# An antibody Fv against a DUF5615 family PIN-like protein

The target was a DUF5615 family PIN-like protein from Verrucomicrobiota.

Target sequence: MKVLLDECVPRPIRTLLPSHEVSTVQQAGWGRISNGDLLLRAEERFEVFITSDKNLRYQQKLSSRRIGIIELLTTDWVILNRMSQALNDAINSLNPKNSYIEIQLPKHF

Starting Fv, with heavy (HC) and light (LC) chains each numbered sequentially: VH: QVQLQESGGGLVNLGGSMTLSCVASGFTFSNYGMSWVRQTPEKTLELVAAINYNDGETYYPDTLKGRVTISRDNAKKTLYLQMSSLNFEDTALYYCARESLVTGALEYWGQGTTVTVSS VL: DIELTQSPPSLPVSLGDQVSISCRSSQSLVWINGNSYLHWYLQKPGQSPKLVIYKASNRASGVPDRFSGSGSGTDFTLKISRVAAEDLGLYFCSQSYNNLNTFGSGTKLEIK

Folding the sequences together gives this model.
Amino acid sequence: MKVLLDECVPRPIRTLLPSHEVSTVQQAGWGRISNGDLLLRAEERFEVFITSDKNLRYQQKLSSRRIGIIELLTTDWVILNRMSQALNDAINSLNPKNSYIEIQLPKHF
Amino acid sequence: QVQLQESGGGLVNLGGSMTLSCVASGFTFSNYGMSWVRQTPEKTLELVAAINYNDGETYYPDTLKGRVTISRDNAKKTLYLQMSSLNFEDTALYYCARESLVTGALEYWGQGTTVTVSS
Amino acid sequence: DIELTQSPPSLPVSLGDQVSISCRSSQSLVWINGNSYLHWYLQKPGQSPKLVIYKASNRASGVPDRFSGSGSGTDFTLKISRVAAEDLGLYFCSQSYNNLNTFGSGTKLEIK
């Protein structure tokens, strides 16, 4: 799938997503636009948006959006680098009834 | 093994109210969306209500909105359906069903509980 | 509501026959990931519905390979290549494209 990484998401996450086409908000030139405007533009070119913004689901009407959203609960690369399976499972689990998924942190690090 | 057991059906008077229950076992109940689906005497299947696992948001067909309520108690692993203003068209076999996390399809169904509305 | 038009309503068969069941949706069921969120259920006599095919063409666990699903968007087909006695019953298509699942009217697969 075509994946867009939000500005605060560590860019090395692309190495955990080898079966996906990954771009960053910076590469798209969208680093300074509002969340609402960003999602409108992303829906035209991308299928998945990965973010660390825990408030996005409360600020936007996500039920009508044409993009799946993955929320990361940390931006710590050391933790994220060990969550490759969980990240890919979340992307593959996106569906019309569940288009917003929070990635749970491992309880034992 | 996933198990869903409905109860609370029976005979109810026209215009009456009732509550159905579904006890779940064999899976982490709080992680799954749940639905009530009824099968009419003509064997037609109709969604009655759905509740997601994410934020507990509920969904109802417009024809039932205002007189049915789905709720869940994650501690008791129990799903509920409250129905009011019952009419003859509510006579059906009521199933509890678990949604698939990856498809949203109703993957596991209970045995059902029968509701019969009489005058 | 997304309407599902299922046909035929009844399929009398002999064991070993090949049969097809059609389901047509009032709108496209293709989501952003390219999958069609159309599913097939079998309800055997005296039992609850059981999932047979999910996302148009994927067999559920334990479903034999004589069951196949095809189609995308609005037009879908369930095919059974060698009908066995355990395949008899009532078939439904259903969609999960939104939060209000709807169902086809059913197809009864029964012996001639």

All structures here were modelled, so every effect on binding is a prediction rather than a measurement.

## CDR-L3 and CDR-H2

The first mutant carried LC N101D, replacing a CDR-L3 asparagine that hydrogen-bonded to target K97. It was predicted to outperform the starting design and became the current lead. The aspartate formed a salt bridge with K97, probably helping by adding charge attraction with almost no change in shape.

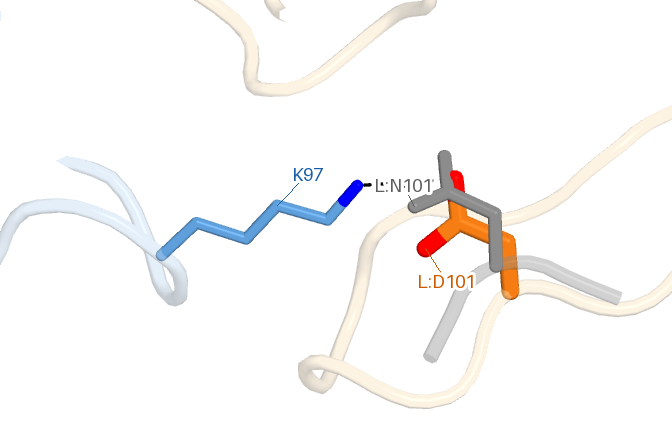
LC N101D beside target K97, with the old side chain gray, the new one orange and the target blue. Dashes in these pictures mark polar contacts in a single prediction; the text goes by what most predictions agree on, which may be fewer bonds.

Next came HC N54Q/D55N/L101Q. HC N54 had hydrogen-bonded to target R57, HC D55 had no stable contact, and the HC L101 backbone had bonded to target N95. The substitutions strengthened predicted binding and were carried forward. HC Q54 lay against target L62 and Y100, hydrogen-bonding to N98 and the Y100 backbone. HC N55 bonded to the target R57 backbone and met Y58 and L62, while HC Q101 added a backbone bond to target N98. The wider polar network plausibly helped, though no substitution could be credited individually.

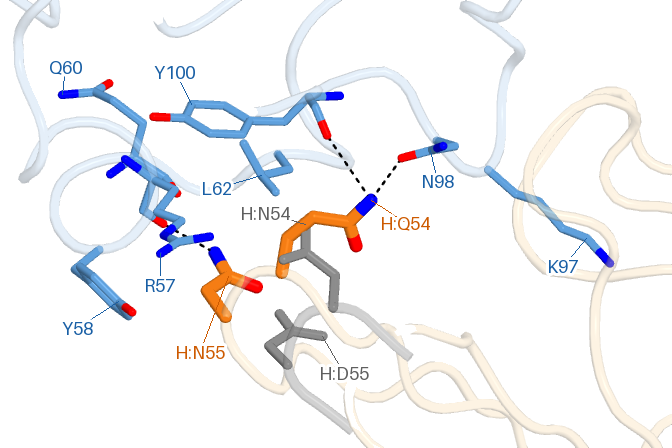
HC N54Q/D55N near target R57, Y58, L62, N98 and Y100.

## CDR-L1 and the neighbouring loops

LC W31Y changed a tryptophan resting against target L94, N95, P96 and S99. The modelling pointed to a loss in affinity, so the current lead stayed. Tyrosine retained only N95 and P96, and LC I32 lost touch with target R66. The smaller ring apparently could not cover the same surface.

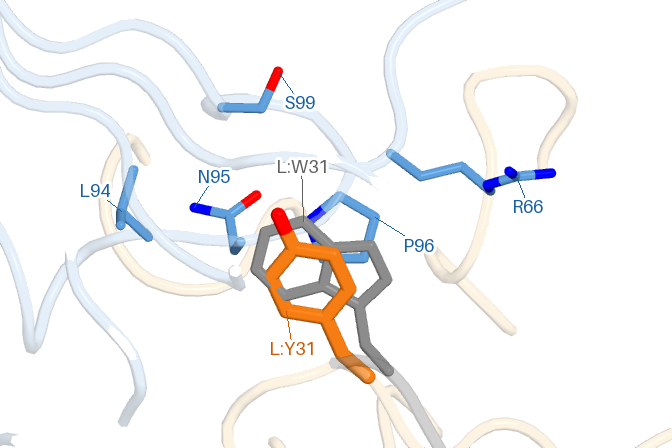
LC W31Y with target R66, L94, N95, P96 and S99.

HC Y59Q/V102S was combined with LC I32S. HC Y59 had leaned on target S63, HC V102 had touched S93 and bonded to N95 through its backbone, and LC I32 had contacted E47, R66 and I67. The complex showed improved predicted binding, making this the current lead. HC Q59 hydrogen-bonded to target S63, and HC S102 kept the valine's contacts. LC S32 gave up target I67 but bonded to the R66 backbone, while LC W31 gained a bond to the R65 backbone. A small polar neighbour may have let the tryptophan settle closer, although the substitutions were not separated.

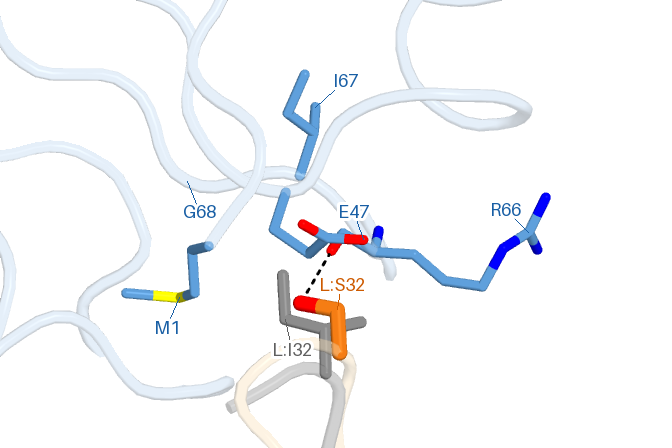
LC I32S near target E47, R66 and I67.

HC Y53G came with LC W31V/N98D. HC Y53 had touched and hydrogen-bonded to target N98, LC W31 had bridged the target's R65–R66 and L94–S99 segments, and LC N98 had grazed K97. This mutant was predicted to fall far short of the current lead. No reliable binding arrangement emerged, so its contacts could not be read. Removing both aromatic side chains was a plausible cause.

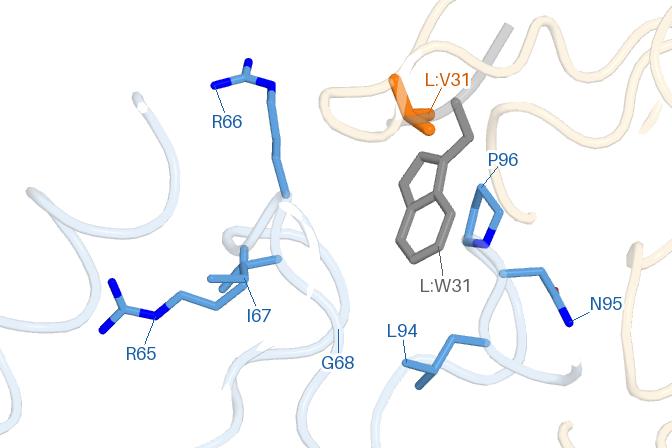
LC W31V with target R65, R66, L94, N95 and P96.

LC W31Y was then tried on the newer lead, where the tryptophan also reached target R65 and R66. It weakened predicted binding and was dropped. Again tyrosine held only target N95 and P96, and LC S32 and Y37 lost their bonds to the target backbone. The indole seemed to support its neighbours as well as make its own contacts.

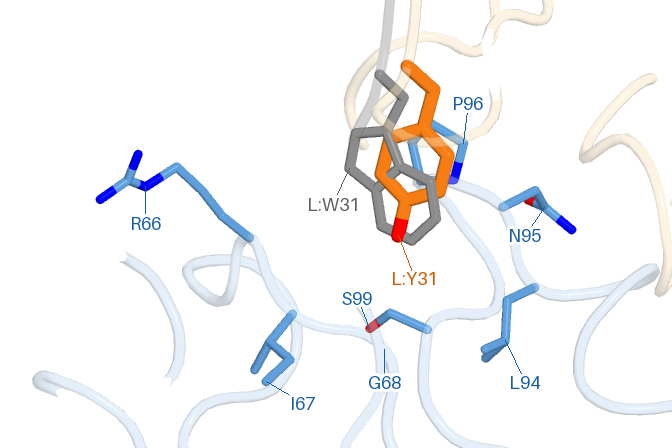
LC W31Y with target R66, L94, N95, P96 and S99.

## The heavy-chain loops and CDR-L3

In HC Y53P/S100P/G104N, Y53 had engaged target N98, S100 had brushed N95, and G104 had made a backbone bond to K97. The prediction was a large loss in affinity. Neither proline made a lasting contact, and HC Q54 let go of target L62 and Y100, although HC N104 still bonded to K97. Proline restricts the backbone and lacks an amide hydrogen, so loop distortion may have compounded the loss of the tyrosine.

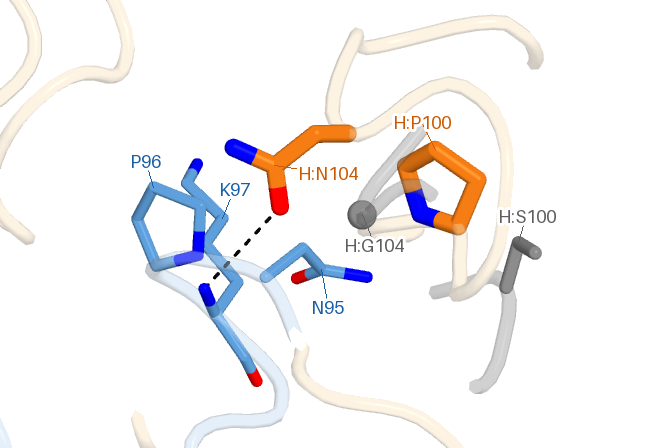
HC S100P/G104N near target N95, P96 and K97.

HC N55R/E57F/T103S followed. HC N55 had contacted target R57, Y58 and L62, HC E57 had hydrogen-bonded to the L62–S63 backbone and to S63 itself, and HC T103 had skimmed N95. The modelled complex showed severely impaired binding. HC R55 merely lay against target R57, HC F57 met Y58, and HC S103 stayed marginal. Phenylalanine cannot replace glutamate's hydrogen bonds, and placing one arginine beside another may have added repulsion.

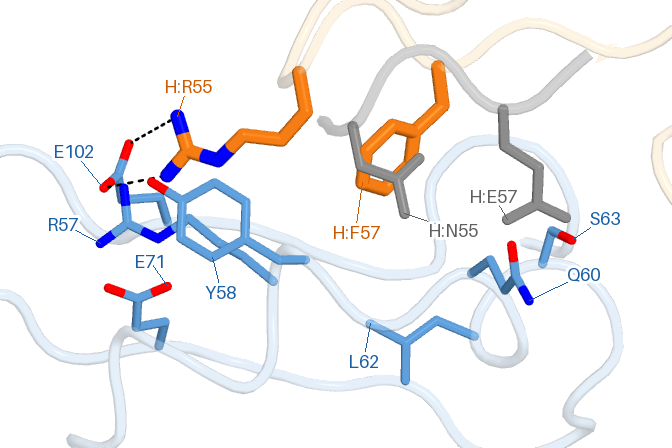
HC N55R/E57F near target R57, Y58, L62 and S63.

HC N52I/L106F was paired with LC D101P. The HC residues had only grazed target L62 and K97, respectively, whereas LC D101 held its salt bridge to K97. This mutant bound far less well than the current lead in the prediction. Neither new HC residue made stable contact, and the proline hardly reached K97. Losing the charge pair probably contributed, though the larger hydrophobic residues could also have disturbed the loops.

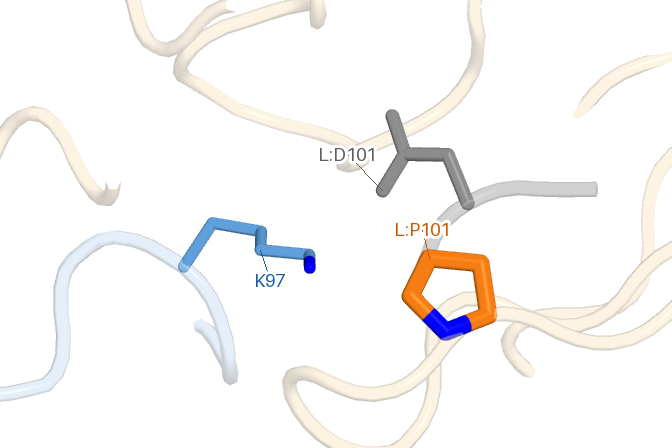
LC D101P beside target K97.

HC S102V/G104L came with LC N98D. HC S102 had contacted target S93 and N95, HC G104 had bonded to K97 through its backbone, and LC N98 had scarcely met K97. The combination sharply weakened predicted binding. HC V102 lost target S93, and LC D98 remained peripheral. HC L104 pressed against target N95, P96 and K97 without the backbone bond, while HC Y53 lost target N98. Since earlier leads had tolerated that valine, crowding by the leucine was the likelier explanation.

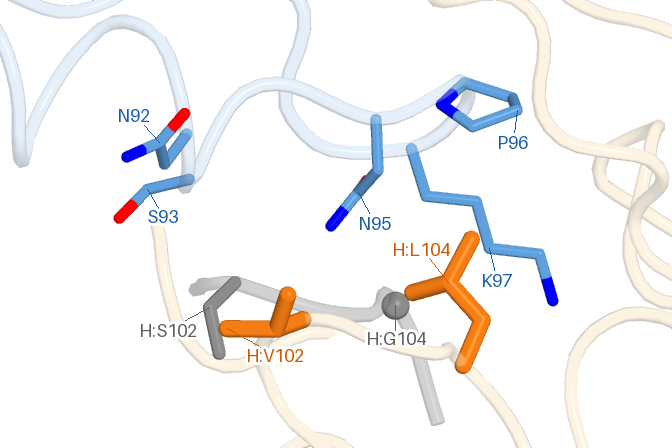
HC S102V/G104L near target S93, N95, P96 and K97.

HC S102R was joined by LC S96Y/Y97K. HC S102 had sat against target S93 and N95, while both LC residues had lightly touched P96, and LC S96 also K97. The modelling suggested no real difference in affinity, and the current lead stayed. HC R102 added a hydrogen bond to target S93, LC Y96 rested on P96 and K97, and LC K97 stayed marginal. Losses elsewhere, including the bond from HC Q59 to target S63, may have offset the gains.

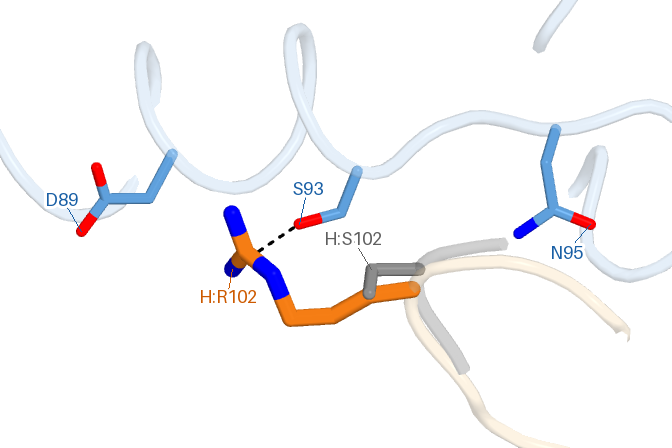
HC S102R with target D89, S93 and N95.

## Around target L94 to P96

LC Y37T replaced a tyrosine that bonded to the target L94 backbone and lay against N95 and P96. The complex showed impaired predicted binding. Threonine reached only P96, and the salt bridge from HC E99 to target K97 disappeared. Although threonine has a hydroxyl, it was probably too short to deliver it to L94.

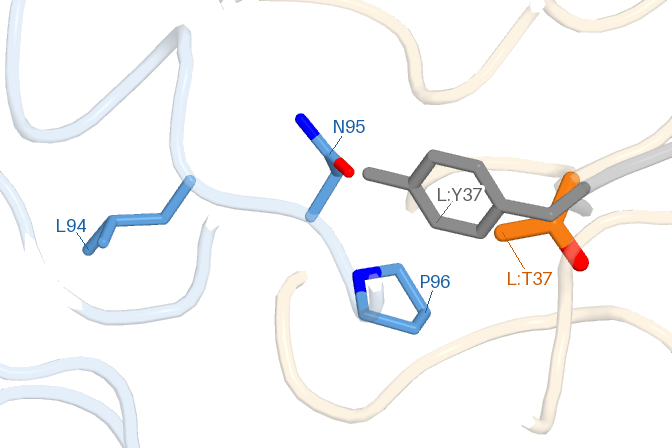
LC Y37T with target L94, N95 and P96.

In LC N33Q/Y37F/D101I, N33 and Y37 had both bonded to the target L94 backbone, and D101 had paired with K97. This mutant was predicted to perform far below the current lead. LC Q33 moved to target M1, LC F37 kept N95 and P96 without the hydrogen bond, and LC I101 touched K97 with no charge to offer. Contact alone seemed a poor replacement for these polar interactions, though their separate costs were unknown.

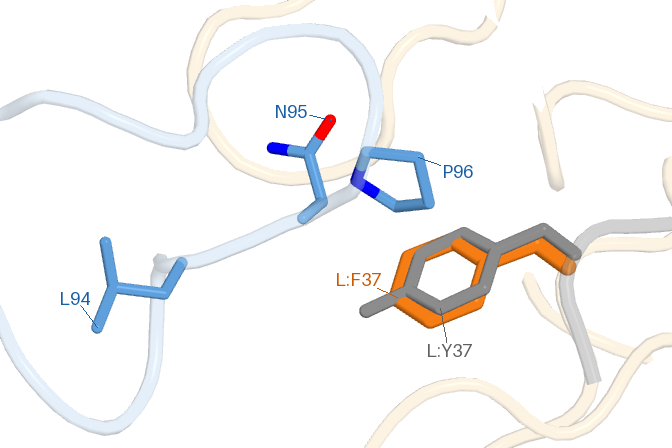
LC Y37F with target L94, N95 and P96.

HC E57D/S100G accompanied LC W31L. HC E57 had bonded to target L62 and S63, HC S100 had brushed N95, and LC W31 had spanned the R65–R66 and L94–S99 segments. The substitutions weakened predicted binding. HC D57 kept its bonds to the target backbone but lost the S63 side chain, HC G100 made no stable contact, and LC L31 held only target P96. The shrunken footprint echoed LC W31Y, suggesting that size mattered here too.

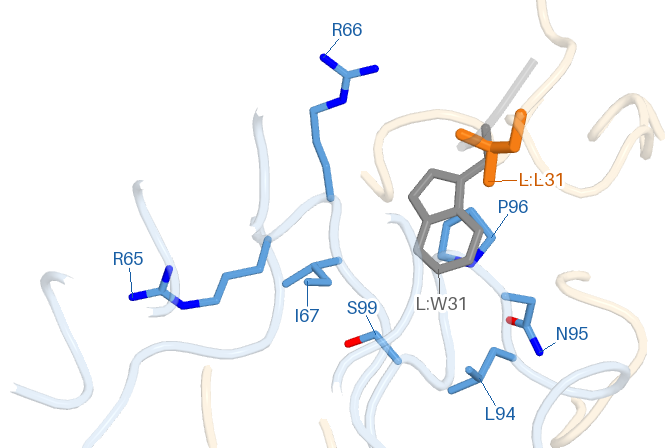
LC W31L with target R65, R66, L94, N95, P96 and S99.

## Around target K97 and N98

HC Q101N came with LC Y97G/N98D. The HC Q101 backbone had bonded to target N95 and N98, while the LC residues had grazed P96 and K97, respectively. Predicted affinity was essentially unchanged, and the current lead was kept. HC N101 preserved the backbone bonds, which need no particular side-chain length, and both LC positions stayed peripheral. This suggested that LC N98D had not driven the earlier large losses.

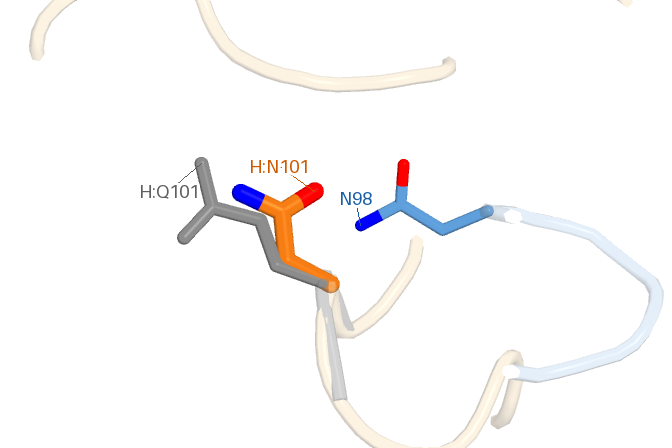
HC Q101N beside target N98.

HC Y53I/S100T was combined with LC N98K. HC Y53 had engaged target N98, while HC S100 and LC N98 had only skimmed target N95 and K97. The modelled complex showed greatly impaired binding. The isoleucine hardly reached target N98, and the other new residues made no lasting contact. Losing the tyrosine's reach and hydrogen bond was the most evident possible cause.

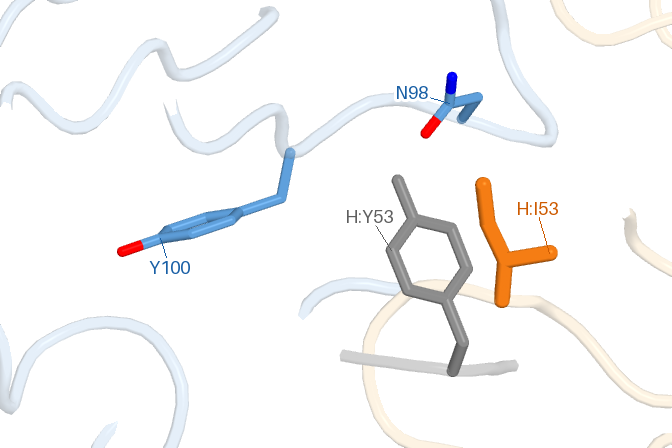
HC Y53I near target N98 and Y100.

HC Y53D altered only that tyrosine, which had lain against target N98 and hydrogen-bonded to it. The mutant was predicted to bind far less well than the current lead. Aspartate made no stable contact, and HC Q54 lost its bond to the target Y100 backbone. Together with the glycine, proline and isoleucine mutants, this suggested that the position needed a long aromatic side chain able to hydrogen-bond.

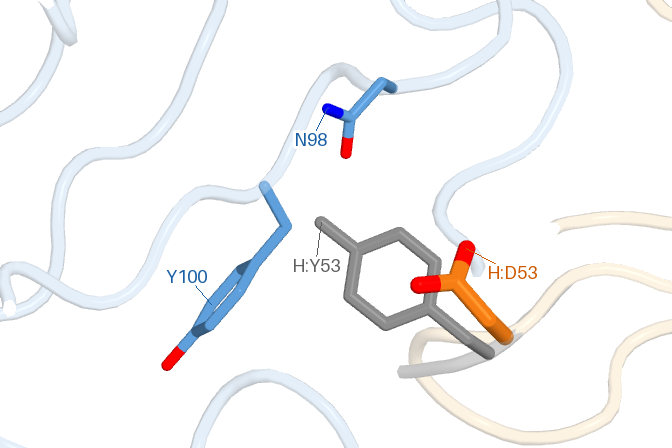
HC Y53D near target N98 and Y100.

## What this target wants

The best design carried HC N54Q/D55N/Y59Q/L101Q/V102S and LC I32S/N101D. Its predicted binding was far better than that of the start, with moderate confidence in the modelled interface.

Its sequence: VH: QVQLQESGGGLVNLGGSMTLSCVASGFTFSNYGMSWVRQTPEKTLELVAAINYQNGETQYPDTLKGRVTISRDNAKKTLYLQMSSLNFEDTALYYCARESQSTGALEYWGQGTTVTVSS VL: DIELTQSPPSLPVSLGDQVSISCRSSQSLVWSNGNSYLHWYLQKPGQSPKLVIYKASNRASGVPDRFSGSGSGTDFTLKISRVAAEDLGLYFCSQSYNNLDTFGSGTKLEIK

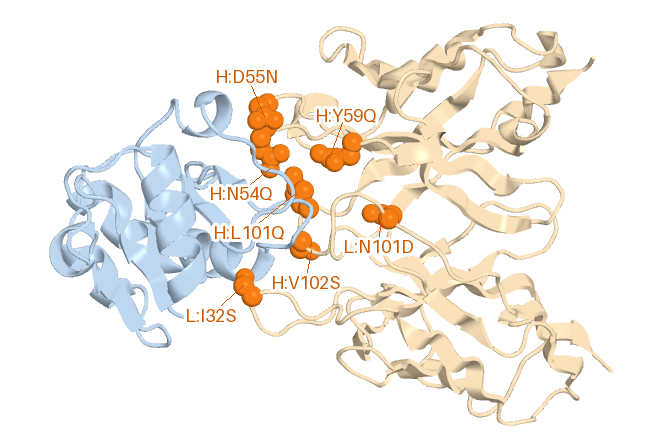
The whole final complex, with the target pale blue, the binder pale orange and side chains that differ from the start as orange spheres.

The predictions favored a binder centred on the target's L94–S99 loop. Acidic HC E99 and LC D101 paired with target K97, and tyrosine at HC 53 engaged target N98. Tryptophan at LC 31 bridged this loop to target R65–R66, while tyrosine at LC 37 covered N95–P96 and, with LC N33, bonded to the L94 backbone. Single substitutions directly supported LC D101 and each of these aromatics.

Combined substitutions suggested a preference for polar side chains along target R57–R66: amides at HC 54, 55 and 59, glutamate at HC 57 and serine at LC 32. HC 101 and 102, which bonded through their backbones, tolerated some variation, as did LC 96–98.

The predictions argued against shrinking the key aromatics and, less directly, against removing the charge at LC 101, enlarging HC G104, putting prolines in the contact loops, or trading hydrogen bonds for hydrophobic bulk.